# Reading the interface between a minibinder and a Lar-family protein

The target is a Lar-family restriction alleviation protein from Bacillota: MIYCPFCDGQGVINKATIKGTEVILYICDERDTVWKDTDITEDNCDNFESVMNTLGRKALWSELTDVERL

The starting design is a helical minibinder of 88 residues: NNRRRRAAAEAAAAGPRVARRFARVLEDPGLSQEENLAEILRIIGLSVSEFSEEQIDRLLRAVMRMRRPGLSDQQKLRIFVTALLAVQ

Backbone model:
Amino acid sequence: MIYCPFCDGQGVINKATIKGTEVILYICDERDTVWKDTDITEDNCDNFESVMNTLGRKALWSELTDVERL
Amino acid sequence: NNRRRRAAAEAAAAGPRVARRFARVLEDPGLSQEENLAEILRIIGLSVSEFSEEQIDRLLRAVMRMRRPGLSDQQKLRIFVTALLAVQ
């Protein structure tokens, strides 16, 4: 179980794959904060919308598949 | 949207039975998050097709919060009903 550092112990990190790709994100279930791997810190996060927009996609959880809690 | 509001109120009023049914959906390891949502909506008489893309996003996030450890069946139900009312 890995918790989001921004959510006061409440947000849980999920591993998810962007549909139709092999790109994996680690994403907080409370905020729009993502990480590229399991080294989850306040200093190495990114914004879900920024990442998805860079890939030409909407920042929607319906764009994610194989979502699993760490 | 009167239909969605009524469905939410009826789910809340039914309480333990609906909450247990929601929990059983979330406990099924063979269902994706989208299948979780579709089945939870079906239990209360709604369909995925009744919601916009942005509304589905909000409901999927709620489904994932329902899967957090340590929640009672009733707490899971409350998470979903709250999200459903918020997307009205």
């Amino acid at each position: 179980m890995i918790y989001c550092p921004f959510c006061d112990g409440q947000g849980v990190i999920n591993k998810a794959t962007i549909k139709g790709t092999e790109v994996i994100l680690y994403i907080c279930d409370e905020r729009d904060t993502v990480w590229k791997d399991t080294d989850i810190t306040e200093d190495n996060c990114d914004n879900f919308e920024s990442v998805m927009n860079t890939l030409g996609r909407k920042a929607l959880w319906s764009e994610l598949t194989d979502v699993e809690r760490l | 949207n009167n239909r969605r509001r009524r469905a939410a109120a009826e789910a809340a009023a039914a309480g333990p039975r609906v909450a247990r049914r929601f929990a059983r959906v979330l406990e099924d390891p063979g269902l994706s998050q989208e299948e979780n949502l579709a089945e939870i909506l079906r239990i209360i008489g709604l369909s995925v097709s009744e919601f916009s893309e942005e509304q589905i996003d909000r409901l999927l996030r709620a489904v994932m919060r329902m899967r957090r450890p340590g929640l009672s069946d009733q707490q899971k139900l409350r998470i979903f009903v709250t999200a459903l009312l918020a997307v009205q």

## The site

The target's site consists mostly of loops, along with a helical stretch that carries W61 and S62. Nearby, the target presents hydrophobic L60 and V67, acidic D29, E30 and D32, and basic K19, K58 and R69. The binder meets this surface with helix 4, the loop after it, and Q33 and E34 of helix 3. Both chains have a leucine at position 60, so watch which is meant.

Every structure here is computed, and every change in binding is a model's estimate rather than a measurement. Each candidate is made from the best design so far, the incumbent, and compared with it.

## The helices and the surface around target W61 and V67

The first candidate carries Q33R, in helix 3. Put simply, this binder is predicted to hold the target far less tightly. Binder Q33 rests against target V67, whereas the arginine variant cannot be placed reliably on the target. A long, charged side chain may suit this hydrophobic neighbor poorly, though there are no trustworthy new contacts to confirm it. The starting design remains the incumbent.

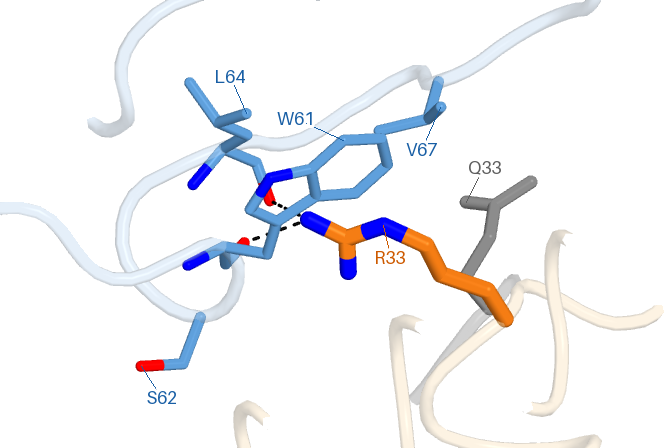
Q33R, with the old side chain in gray, the new one in orange, and target W61, S62, L64 and V67 in blue. In every panel, a dashed line is a polar contact in that particular model; the text goes by what most predictions agree on, which may be fewer bonds.

Next comes M64V, in helix 4. This variant's computed affinity appears much higher than the incumbent's. Methionine lies against target W61 and V67, while valine keeps the contact with W61. Elsewhere, binder R67 gains a hydrogen bond to the backbone of target V67. A plausible reading is that a compact hydrophobic side chain lets the helix settle better than a long one does. M64V is carried forward.

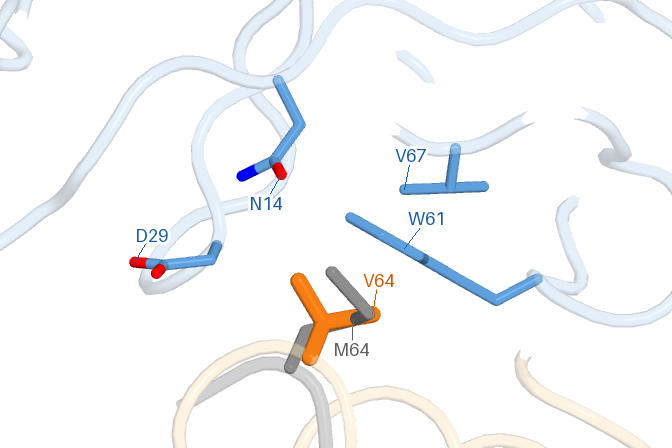
M64V beside target N14, D29, W61 and V67.

The next candidate pairs I40F in helix 3 with L85E in helix 5. Think of the pair as an upgrade to predicted binding. Neither position touches the target consistently, before or after, and binder R67 loses its hydrogen bond to the backbone of target V67. The contacts do not explain the gain, and neither substitution can be credited alone. Both join the incumbent.

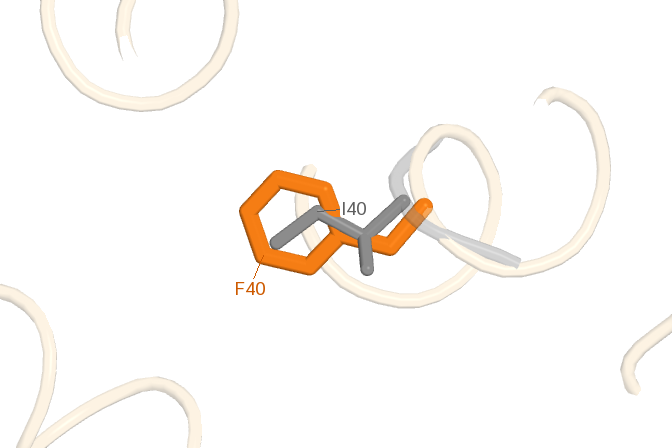
I40F, with no target residue near enough to be drawn.

Back at position 33, Q33H is expected to benefit binding relative to the incumbent. In that design, the glutamine touches target V67 and hydrogen-bonds to the backbone of target L64. Histidine stays against V67 but bonds to the backbone of target W61 instead. Binder R67 also regains its bond to the backbone of target V67, while binder R65 loses its bond to the backbone of target D29. Histidine's small ring offers both a flat face and polar nitrogens, which may suit a spot where a hydrophobic side chain adjoins exposed backbone. Q33H is kept.

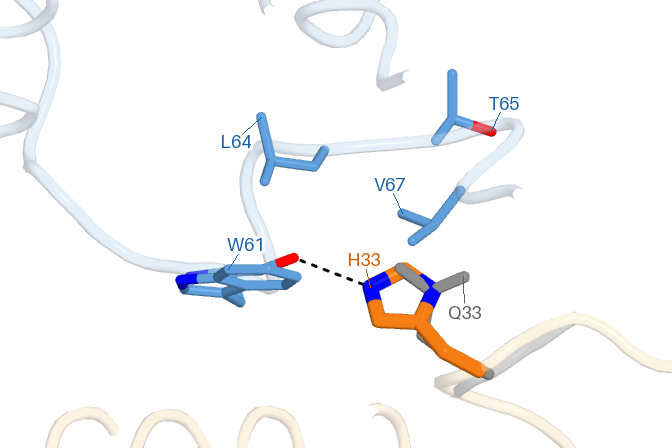
Q33H with target W61, L64, T65 and V67.

V64M then restores the original methionine. Its predicted affinity class is severely compromised. Valine in the incumbent touches both target W61 and V67, and so does methionine, but binder R65 no longer rests on target D29. Valine has now outperformed methionine in two backgrounds. Since their partners here are the same, the difference probably lies in how well each shape fits. V64 stays.

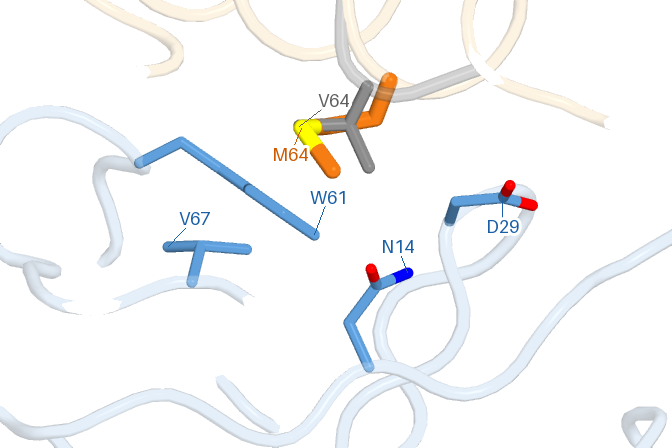
V64M among target N14, D29, W61 and V67.

One helical turn earlier, binder L60V gives a much worse binder in the prediction. Leucine lies against target W61 and S62, whereas valine only grazes W61. The hydrogen bonds from binder H33 and R67 to the backbones of target W61 and V67 disappear, although binder R65 gains a bond to the backbone of target D29. Valine seems too short here, so a side chain that suits one position need not suit its neighbor. The incumbent keeps its leucine.

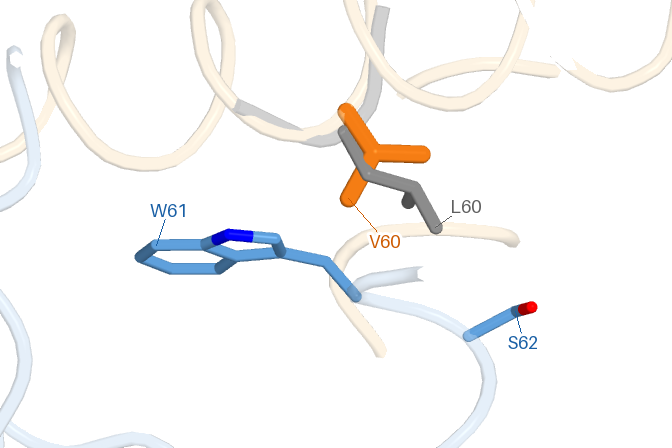
Binder L60V next to target W61 and S62.

## The charged side chains of helix 4 and its loop

This candidate combines E53W and L60Q, both in binder helix 4. In plain terms, the pair greatly loosens the modelled grip on the target. Binder E53 lies along target K58 and L60 and forms a salt bridge with K58, while binder L60 covers target W61 and S62. The variant has no dependable bound arrangement. Removing a charge pair and making a hydrophobic contact polar could each be responsible. Neither substitution is kept.

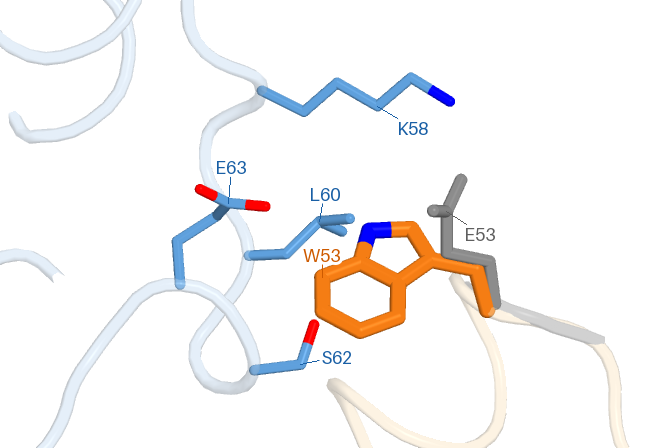
E53W, with the variant laid onto the earlier design's pose, near target K58, L60, S62 and E63.

R67F and R68H alter the end of helix 4 and the start of the loop. Seemingly, affinity falls far below the incumbent's, as computed. Binder R67 hydrogen-bonds to the backbone of target V67 and, through its own backbone, to target R69. Binder R68 bonds to the backbone of target Q10, rests on target V12 and forms salt bridges with target D29 and E30. With rings at these positions, the model cannot dock the binder with any certainty, perhaps because they lack arginine's reach and dependable positive charge. The incumbent stands.

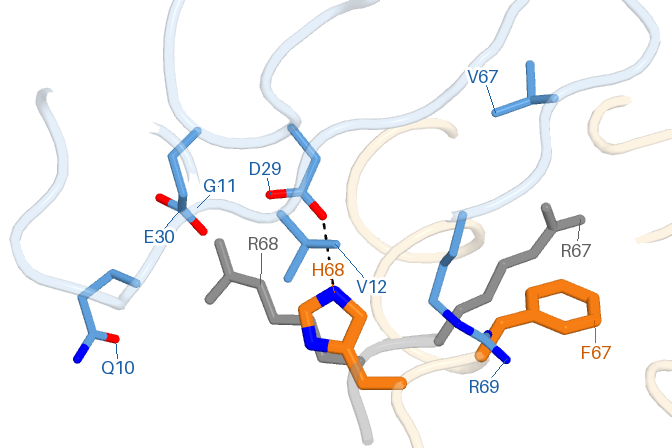
R67F and R68H with target Q10, V12, D29, E30, V67 and R69.

The same positions now receive R67E and R68K. Regard these as a large downgrade to expected binding. The arginines' network gives way to faint contact of each new residue with target R69, and binder H33 loses its bond to the backbone of target W61. Lysine preserves the positive charge at 68, but that is not enough in this pairing. The cause could be the missing guanidinium groups, the new negative charge at 67, or both. The arginines remain.

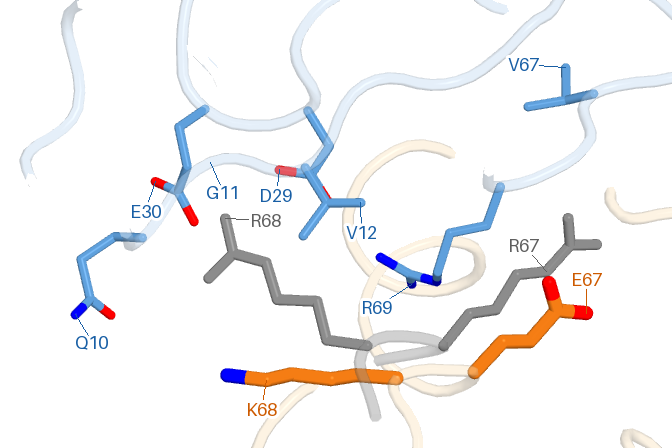
R67E and R68K beside target Q10, V12, D29, E30, V67 and R69.

D57L and R65N, both in helix 4, are together predicted to be highly detrimental to binding. In the incumbent, binder D57 touches target L60 and hydrogen-bonds to the backbone of target W61, and binder R65 leans on target D29. No convincing complex emerges for the variant. Leucine's side chain cannot form a hydrogen bond, and asparagine is shorter than arginine and uncharged, so either change might matter. The pair is dropped.

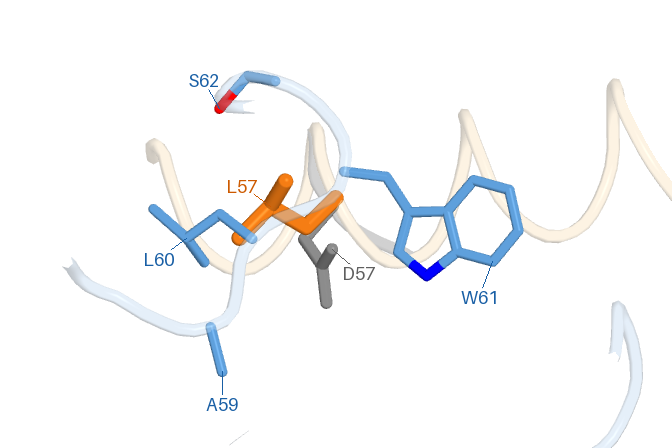
D57L, with the variant superimposed on the earlier design's pose, near target A59, L60, W61 and S62.

For R61F, in the middle of helix 4, the computed affinity classes as heavily compromised. Binder R61 forms a salt bridge with target D32 while lying against target W61, and the variant's placement is too uncertain to read. Phenylalanine could in principle sit against a tryptophan, but it offers an aspartate no opposite charge. This suggests that the position benefits from arginine's ability to do both jobs. R61 is retained.

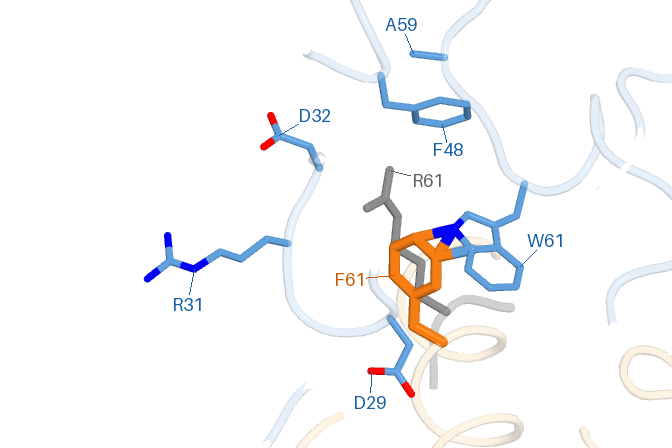
R61F among target D29, R31, D32, F48, A59 and W61.

E53L, tried alone, yields a far poorer predicted binder. Glutamate's close contact with target K58 and L60 dwindles to a light touch, and the salt bridge with K58 is gone. Unlike the earlier pairing of E53W with L60Q, this candidate isolates position 53. The likely lesson is that an acidic partner for the target's lysine is worth more here than added hydrophobicity. E53 stays.

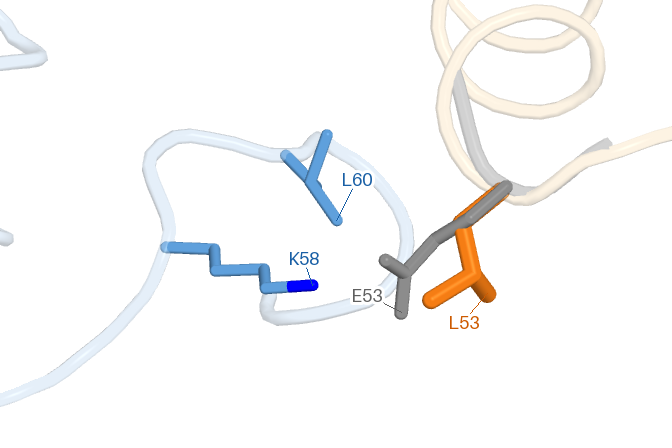
E53L facing target K58 and L60.

## Helix 3 and the loop, on either side of position 64

H33W arrives together with V64M. Simply stated, the model expects this binder to stick far less tightly. Tryptophan adds target W61 and L64 to histidine's packing against V67, and the hydrogen bond moves from the backbone of W61 to that of L64. Methionine reaches target N14, I27 and D29 as well as valine's partners, W61 and V67. Meanwhile, binder L60 comes away from target W61, so the added bulk may displace a useful contact. Because V64M alone is already very costly, tryptophan's share is unknown. Neither is adopted.

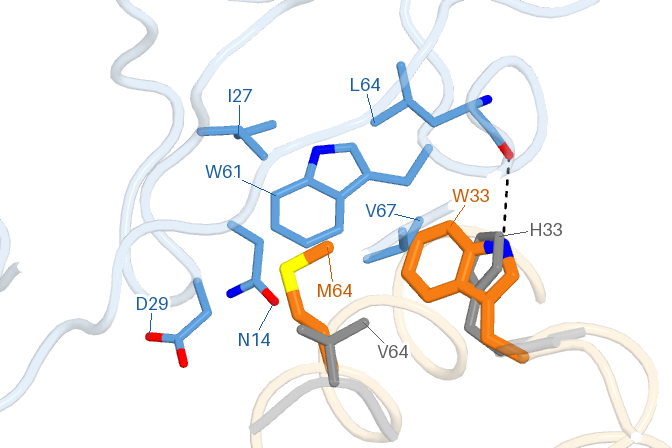
H33W and V64M with target N14, I27, D29, W61, L64 and V67.

The loop substitution R68Y appears to leave the modelled affinity much lower than the incumbent's. Tyrosine touches target V12, D29 and R69 and hydrogen-bonds to target N14 and D29. It gives up arginine's salt bridges with target D29 and E30 and the bond to the backbone of target Q10. Binder R65 trades its packing against target D29 for a salt bridge and a bond to that residue's backbone, and the backbone of binder R67 loses its bond to target R69. These new contacts apparently cannot replace an arginine at the acidic patch. R68 remains.

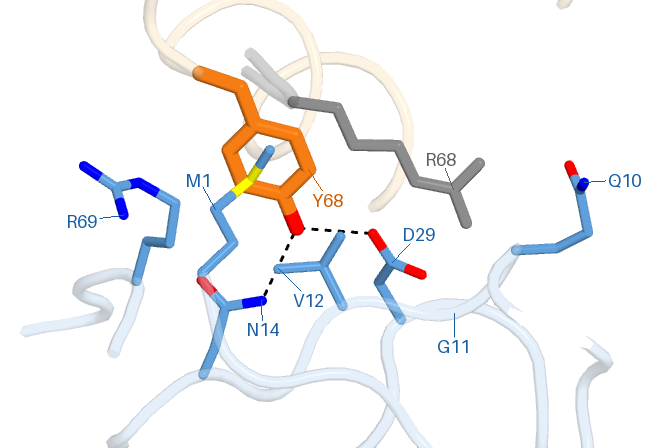
R68Y near target M1, Q10, V12, N14, D29 and R69.

Consider H33Y a downgrade to computed binding, though not a drastic one. Like histidine, tyrosine bonds to the backbone of target W61 and touches target V67, and it also lies against W61. No lost contact explains the decline, although the larger ring may fit less comfortably. The incumbent keeps H33.

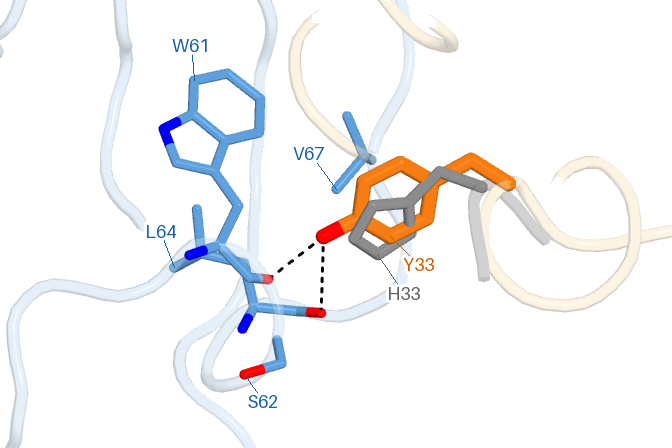
H33Y beside target W61, S62, L64 and V67.

H33M is predicted to be roughly neutral for binding relative to the incumbent. Methionine forgoes the hydrogen bond to the backbone of target W61 and instead nestles against target W61, L64 and V67. Flexible hydrophobic packing may compensate for the lost bond, which therefore seems dispensable. With no clear gain, the incumbent is unchanged.

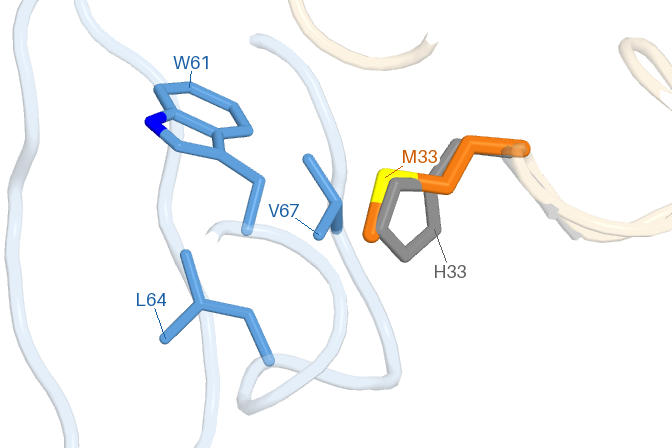
H33M against target W61, L64 and V67.

## The whole interface

The best design overall carries Q33H, I40F, M64V and L85E. Its interface is modelled with confidence, and it is predicted to bind far better than the starting design.

Its sequence is: NNRRRRAAAEAAAAGPRVARRFARVLEDPGLSHEENLAEFLRIIGLSVSEFSEEQIDRLLRAVVRMRRPGLSDQQKLRIFVTALEAVQ

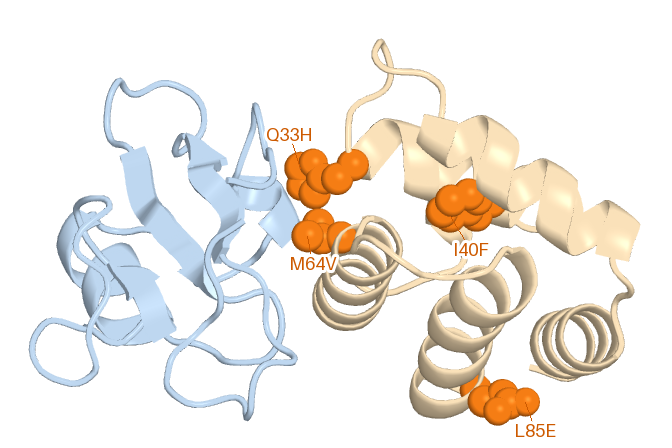
The final complex, with the target in pale blue, the binder in pale orange, and side chains that differ from the start as orange spheres.

Around target W61 and V67, the predictions favor hydrophobic side chains of particular sizes: leucine over valine at binder position 60, and valine over methionine at 64. At binder position 33, histidine improves on glutamine and methionine does about as well as histidine, while tyrosine fares worse and arginine, tried in the starting design, is strongly disfavored. I40F and L85E are favored as a pair, for reasons the contacts do not reveal.

Around that center, the predictions favor complementary charges: binder E53 for target K58, binder R61 for target D32, and binder R68 for target D29 and E30. Binder D57, R65 and R67 are sensible to retain, although they are changed only in paired substitutions. Binder E34 and P69 also contact the target but go untested. Above all, the predictions argue against trading the salt bridges at 53, 61 and 68 for hydrophobic or aromatic side chains, and against adding bulk merely to touch more of the target.